The target is a DUF86 domain-containing protein from Dyadobacter.

Target sequence: MKNNLGDPERLAHILEAIENIEMFLQNMDFAEFEISKLHLSATERQLEIIGEATASISSDTKLKFPEIEWQPIKRFRNIIAHEYFGVSTQILWGVVRKELPTLKLQIQNAIDHLNR

Starting binder: HEEEEERRERLEELREELKKLFKRIVEVSKRRDMDEEIRDEITDIFLKLLFFKDEVDEDDEDEEEIEELEEKIAKLRELMEEFLEKLREKKAAQ

Backbone model:
């Protein structure tokens, strides 16, 4: 997955994963999120998808959109993985609240640019 | 040859420092009954650590880049200590 011909699909996967997280957490506060294994697992899976798709995006595309911080996004998959064993529901909630809204807009702009 | 090995050793020391900071903030994040302001600050510190991990994991950093990383990590350590002191003050008020 190193050529840039698949990058529009990779960006679409990132956007879909962000939108799924938004749907899962709609009208939810932290207290509800903290005790819901369903929402925790679903959110964790979508962050893994975002990280995996980001890692597969070509250098050419990453250079076109320097406003996106590609390397930290790639590490979203590691938030859940063994390197960060014990990541709390509080950090997971905070990450999705603070990072995804900006990332979503940036990914949408990139998709729109590539579709012009 | 010895300058390159010294730089690699410094980079490994930064990696170990980051691991310690990650473990510390994750441990703090597991405490119960924190208000939203404290939870937001925990998240901010965690995200800063995550961004710096990418820079420190690169093996080909030159002297200037390593000096910048050392300064950034020192500032993060200070931020962490200030945050932890804030938490101790809130516990003492209970």
């Amino acid at each position: 997955m190193k050529n840039n011909l698949g990058d529009p699909e990779r960006l679409a996967h990132i956007l879909e994963a962000i939108e799924n997280i938004e749907m899962f957490l709609q009208n939810m506060d932290f207290a509800e999120f903290e005790i819901s294994k369903l929402h925790l697992s679903a959110t964790e899976r979508q962050l893994e998808i975002i990280g995996e798709a980001t890692a597969s995006i070509s250098s050419d595309t990453k250079l076109k959109f320097p406003e996106i911080e590609w390397q930290p996004i790639k590490r979203f998959r590691n938030i859940i993985a063994h390197e960060y064993f014990g990541v709390s529901t509080q950090i997971l909630w905070g990450v999705v609240r603070k990072e995804l809204p900006t990332l979503k807009l940036q990914i949408q702009n990139a998709i729109d640019h590539l579709n012009r | 040859h010895e300058e390159e090995e010294e730089r690699r050793e410094r980079l490994e020391e930064l990696r170990e420092e980051l691991k310690k900071l990650f473990k510390r903030i994750v441990e703090v994040s597991k405490r119960r009954d924190m208000d939203e302001e404290i939870r937001d600050e925990i998240t901010d510190i965690f995200l800063k650590l995550l961004f710096f991990k990418d820079e420190v994991d690169e093996d080909d950093e030159d002297e200037e880049e390593i000096e910048e990383l050392e300064e950034k990590i020192a500032k993060l350590r200070e931020l962490m200590e200030e945050f932890l002191e804030k938490l101790r003050e809130k516990k003492a008020a209970q």

All structures and binding outcomes here are computed predictions, not laboratory measurements.

## Candidate 1

Changing the binder's D to Y at position 40 and L to Y at position 50 gives a poorer predicted binder. Both sit in helix 2, but neither this candidate nor the starting design docks reliably, so no contacts explain the difference. The starting design remains the template, the best design so far and the basis for further replacements.

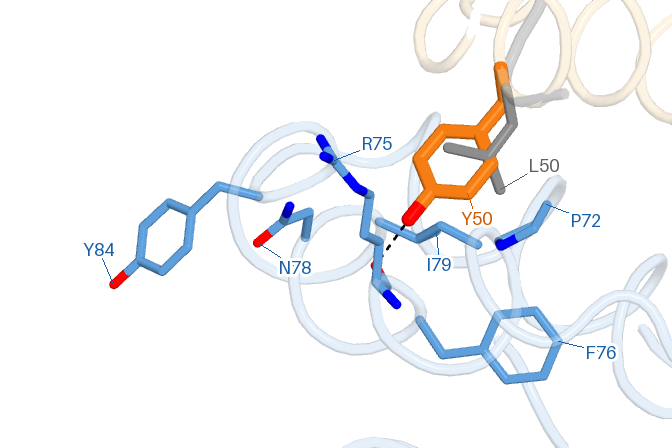
L to Y at position 50, old side chain gray and new orange, with target residues including P72, F76 and I79 in blue. Each close-up shows one of several predicted models, with close polar atoms joined by dashes; the discussion ignores those that don't recur across predictions.

## Candidate 2

With T to I at position 43, F to W at position 51 and D to N at position 57, all in helix 2, the design is a poorer predicted binder. Its placement on the target stays uncertain.

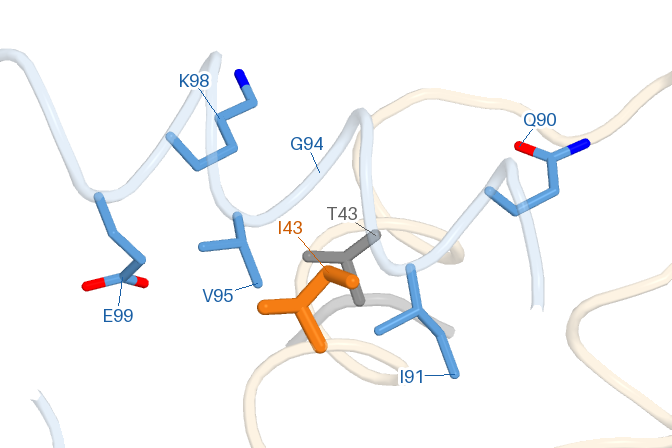
T to I at position 43, with target G94, V95 and K98.

## Candidate 3

Helix 2 takes R to N at position 39, I to S at position 42 and D to E at position 44. The result is a poorer predicted binder, with no dependable interface to interpret.

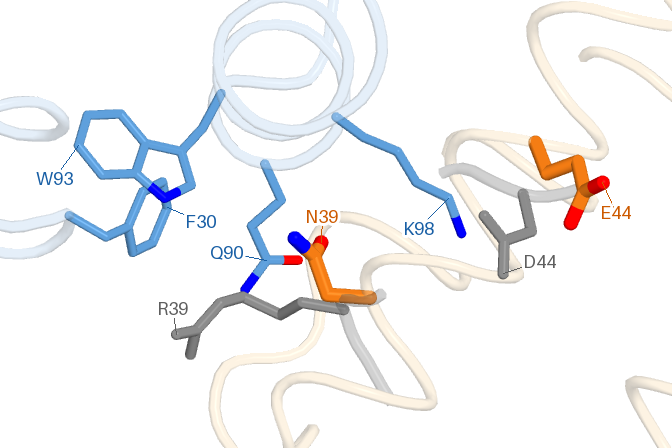
R to N at position 39 and D to E at position 44, with target F30, Q90, W93 and K98.

## Candidate 4

Combining L to I at position 47, K to Y at position 53 and D to K at position 54 makes a poorer predicted binder. These helix 2 replacements also leave the docking unresolved.

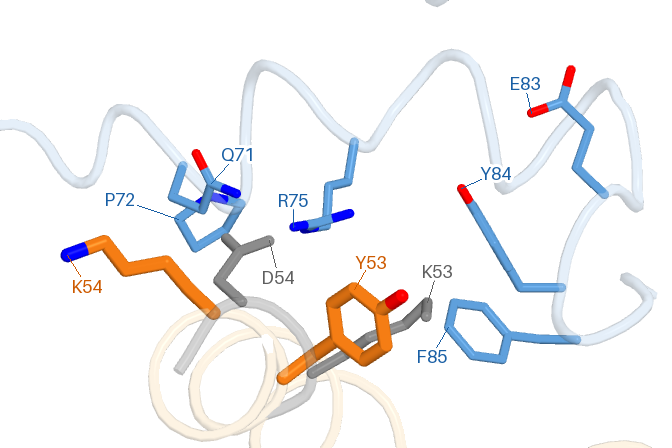
K to Y at position 53 and D to K at position 54, with target Q71, P72, R75 and E83.

## Candidate 5

Helix 1 receives F to K at position 22 and V to A at position 26, and helix 2 receives D to N at position 40. This is a poorer predicted binder, again without trustworthy contacts, so the template is unchanged.

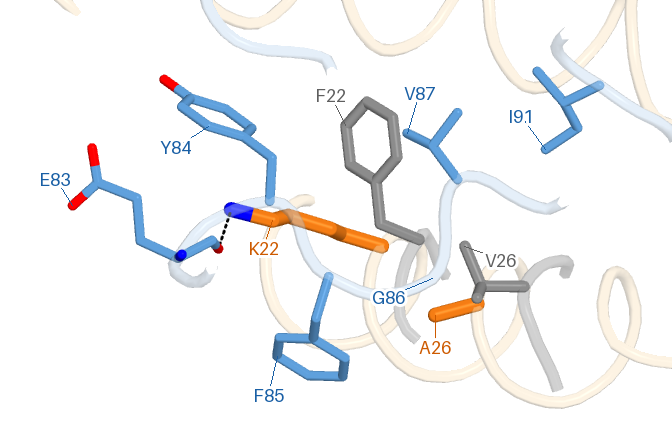
V to A at position 26 and F to K at position 22, with target F85, G86 and I91.

## Candidate 6

K to H at position 19, M to F at position 34 and D to A at position 54 together yield a better predicted binder, and a well-defined complex appears. In helix 1, H19 rests against target F85. In helix 2, A54 meets target Q71 and P72, while F34 in the loop makes no consistent contact.

A methyl group plausibly suits the proline ring better than a carboxylate, which is costly to shield from water, but no replacement is tested alone. All three enter the template.

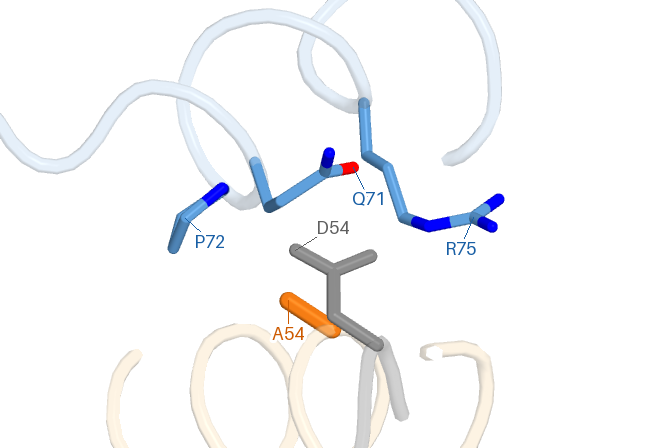
D to A at position 54, with target Q71, P72 and R75.

## Candidate 7

The candidate carrying K to Y at position 23, R to H at position 39 and L to I at position 50 is a poorer predicted binder. In the template, K23 grazes target F85 and L50 lies against target F76 and I79. Binder R39 contacts target F30 and Q90, with a backbone hydrogen bond to the latter. Reliable docking is lost, perhaps because histidine lacks arginine's reach, though either other change could contribute.

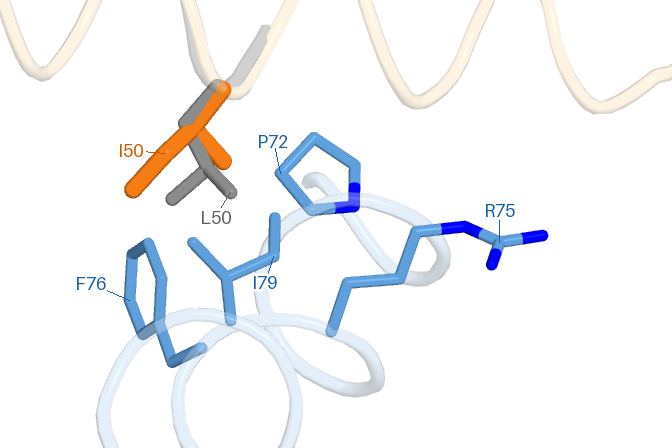
L to I at position 50, with target P72, R75, F76 and I79.

## Candidate 8

K to I at position 30, I to V at position 42 and L to V at position 50 produce a poorer predicted binder with no settled placement. The template's K30, in helix 1, hydrogen bonds to the backbone of target F85, which an isoleucine side chain cannot do. The valines also shorten side chains that touch target Q90, F76 and I79. Any of these changes might matter.

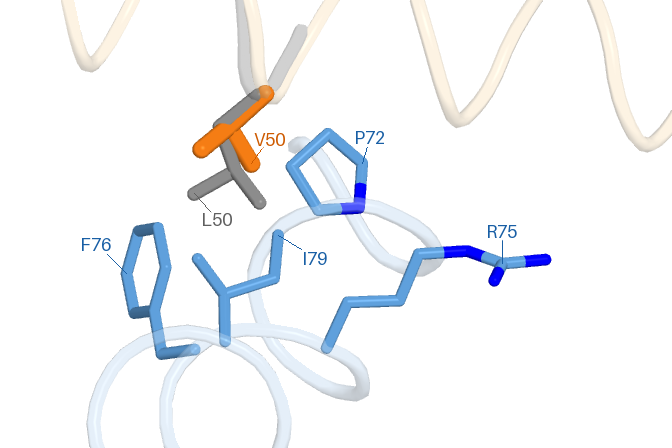
L to V at position 50, with target P72, R75, F76 and I79.

## Candidate 9

Here the replacements are I to A at position 42, L to I at position 47 and L to V at position 50. The design is a better predicted binder and becomes the template.

Along helix 2, position 42 trades packing against target Q90 for a light touch on I91. Position 47 shifts from target K98 and E99 to F76 and E99. V50 keeps target F76 and I79 and adds P72 and R75. Binder S29 and R32 gain backbone hydrogen bonds to target Q90 as R39 loses its own, and binder D33 approaches the like-charged target E34.

Smaller side chains may let the helices settle differently. Since V50 also appears in candidate 8, it does not decide the outcome alone.

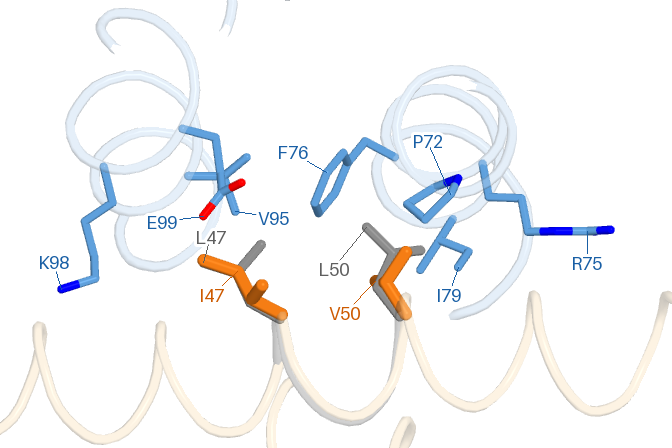
L to V at position 50 and L to I at position 47, with target P72, F76, I79 and E99.

## Candidate 10

Introducing F to Y at position 46, F to V at position 51 and A to S at position 54 makes a far poorer predicted binder that no longer docks reliably. The template's F46 sits against a hydrophobic patch of target F76, I79, I91 and V95. Further along helix 2, F51 covers target E69 and P72, and A54 meets target Q71 and P72. Adding two hydroxyls and removing a ring probably disrupts this largely nonpolar packing.

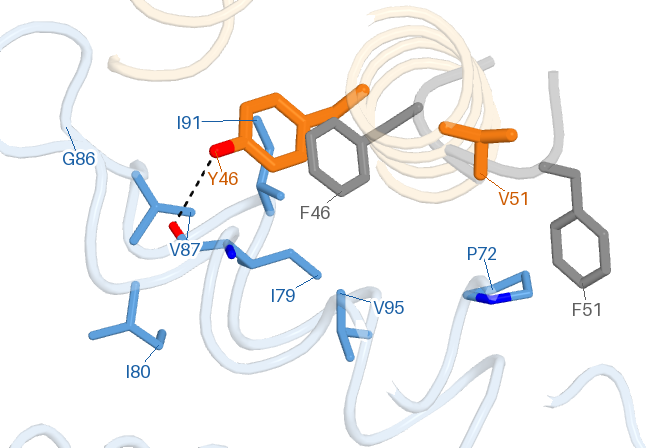
F to Y at position 46 and F to V at position 51, with target P72, I79, I91 and V95.

## Candidate 11

Pairing K to R at position 23 with F to Y at position 46 gives a much poorer predicted binder. The template's K23 leans on target F85 and its F46 on the hydrophobic patch, but the candidate has no credible placement. Y46 is shared with candidate 10, suggesting that the patch resists a buried hydroxyl, although tyrosine is never tried alone.

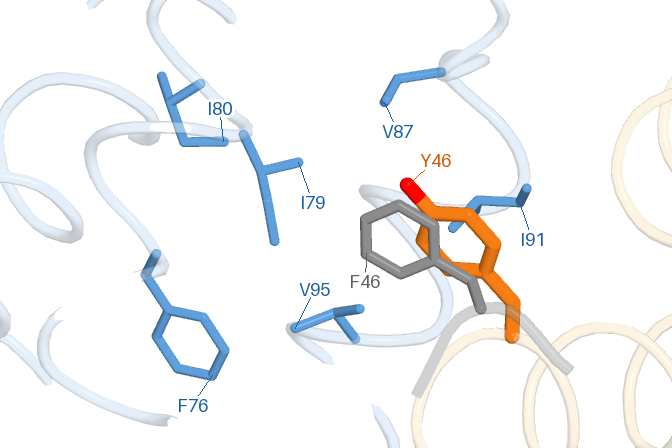
F to Y at position 46, with target F76, I79, I91 and V95.

## Candidate 12

After E to T at position 3 and K to G at position 53, the design is a better predicted binder, and both replacements carry forward. Position 3, in a loop, has no stable target contact either way. In helix 2, K53 brushes target R75, I79 and E83, whereas G53 only skims R75.

Removing a positive charge near that arginine might help. However, binder I47, V50 and D57 lose packing against target F76, I79 and R75 respectively, so the contacts do not readily explain the gain.

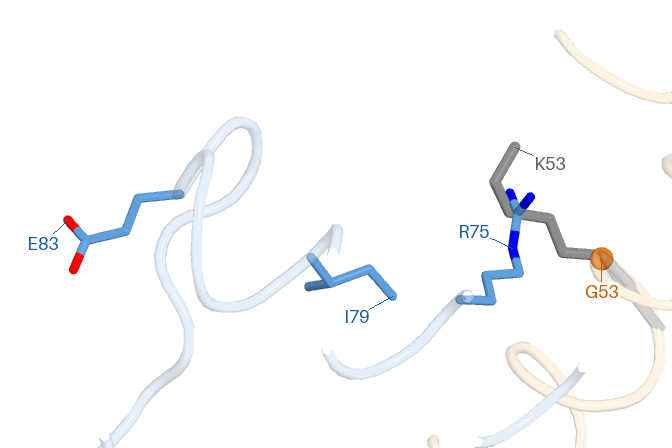
K to G at position 53, with target R75, I79 and E83.

## Candidate 13

F to E at position 46 plus G to L at position 53 leaves a far poorer predicted binder, without a defined docking position. Glutamate puts a charge where phenylalanine meets the target's hydrophobic patch, a likely cause that agrees with both tyrosine candidates. Leucine might also crowd target R75, which glycine hardly reaches.

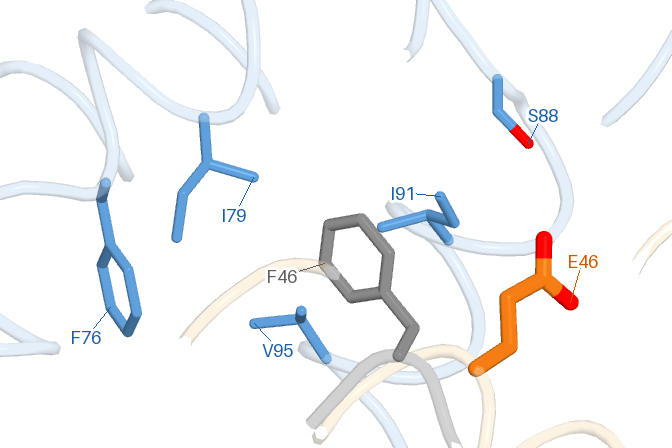
F to E at position 46, with target F76, I79, I91 and V95.

## Candidate 14

This candidate has V to L at position 28, I to L at position 47 and D to T at position 62, and is a poorer predicted binder. Positions 28, in helix 1, and 62, in a loop, make no lasting contact before or after. L47 keeps isoleucine's contacts with target K98 and E99 and adds V95, so the contacts leave the decline unexplained.

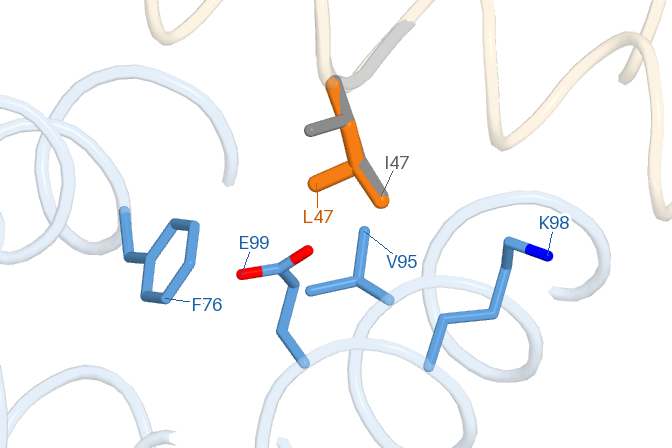
I to L at position 47, with target F76, V95, K98 and E99.

## Candidate 15

With R to G at position 15, R to E at position 32 and F to R at position 51, the candidate is a better predicted binder and the new template.

Where F51 lies against target E69 and P72, R51 keeps the proline contact and forms salt bridges with target E69 and E99. Arginine suits such a site, offering a nonpolar stem and a positive tip. Position 15, in helix 1, has no persistent contact either way, and loop position 32 keeps its backbone hydrogen bond to target Q90. The salt bridges are therefore a plausible explanation, though their effect is not isolated.

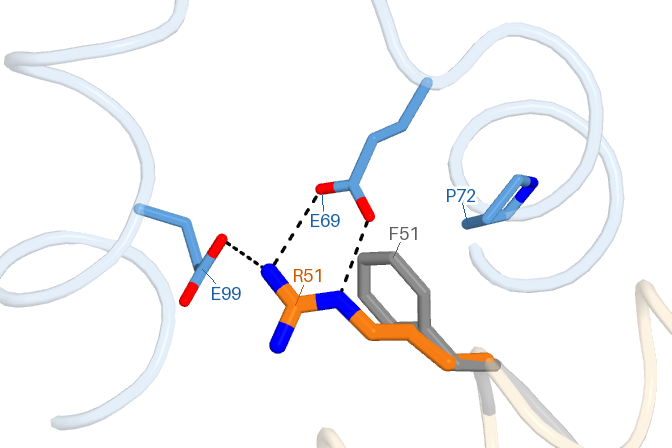
F to R at position 51, with target E69, P72 and E99.

## Candidate 16

Helix 1 takes E to T at position 4, F to M at position 22 and V to L at position 26. The outcome is a much poorer predicted binder that docks differently.

Position 4 holds no contact in either design. F22 rests on target I79, while M22 finds no steady partner. V26 lightly touches target G86 and S88, while L26 grazes target L38 and H39 instead. Losing the ring or adding bulk at position 26 may disfavor the earlier arrangement.

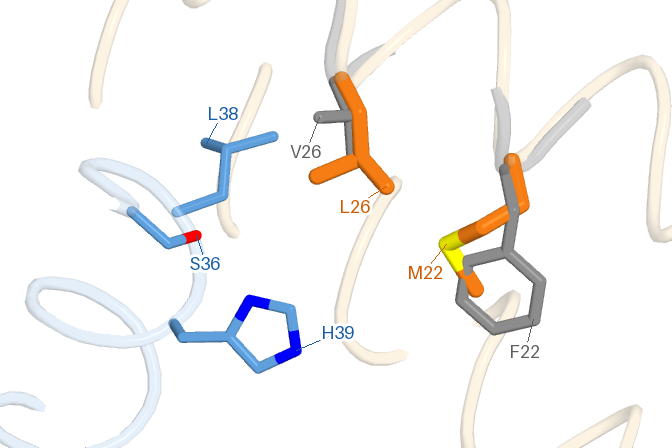
V to L at position 26 and F to M at position 22, with the old binder overlaid on the new pose beside target S36, L38 and H39.

## The resulting design

Candidate 15 is the best overall, a far better predicted binder than the starting design, with a confidently modelled interface.

Final binder: HETEEERRERLEELGEELHKLFKRIVEVSKREDFDEEIRDEATDIFIKLVRFGAEVDEDDEDEEEIEELEEKIAKLRELMEEFLEKLREKKAAQ

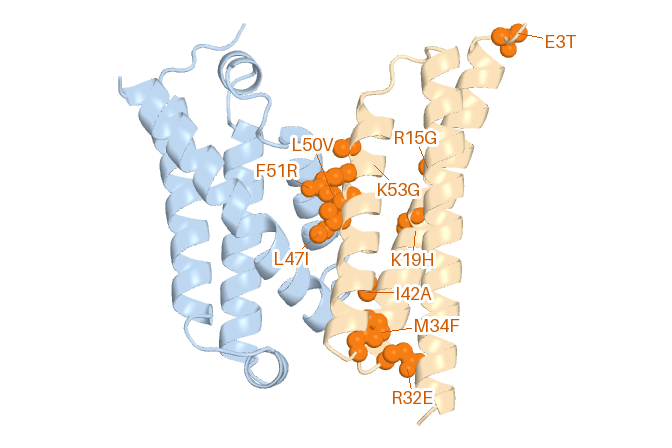
The whole final complex, target pale blue and binder pale orange, with side chains that differ from the start as orange spheres.

The predictions favor a nonpolar center on the binder: F46 against target F76, I79, I91 and V95, supported by F22 on target I79. Compact V50 and A54 suit the surface around target P72, while T43 and I47 lie against target K98.

Around that center, they favor complementary charges: binder R51 with target E69 and E99, binder D40 and D44 with target K98, and binder D57 with target R75. Binder K30 hydrogen bonds to the backbone of target F85, and binder S29, E32 and F34 make backbone hydrogen bonds to target Q90.

The clearest thing to avoid is a hydroxyl or charge at position 46. Losing the ring at 22 while enlarging 26, or removing the hydrogen bond donor at 30, also looks unfavorable, although each warning rests on candidates with several replacements.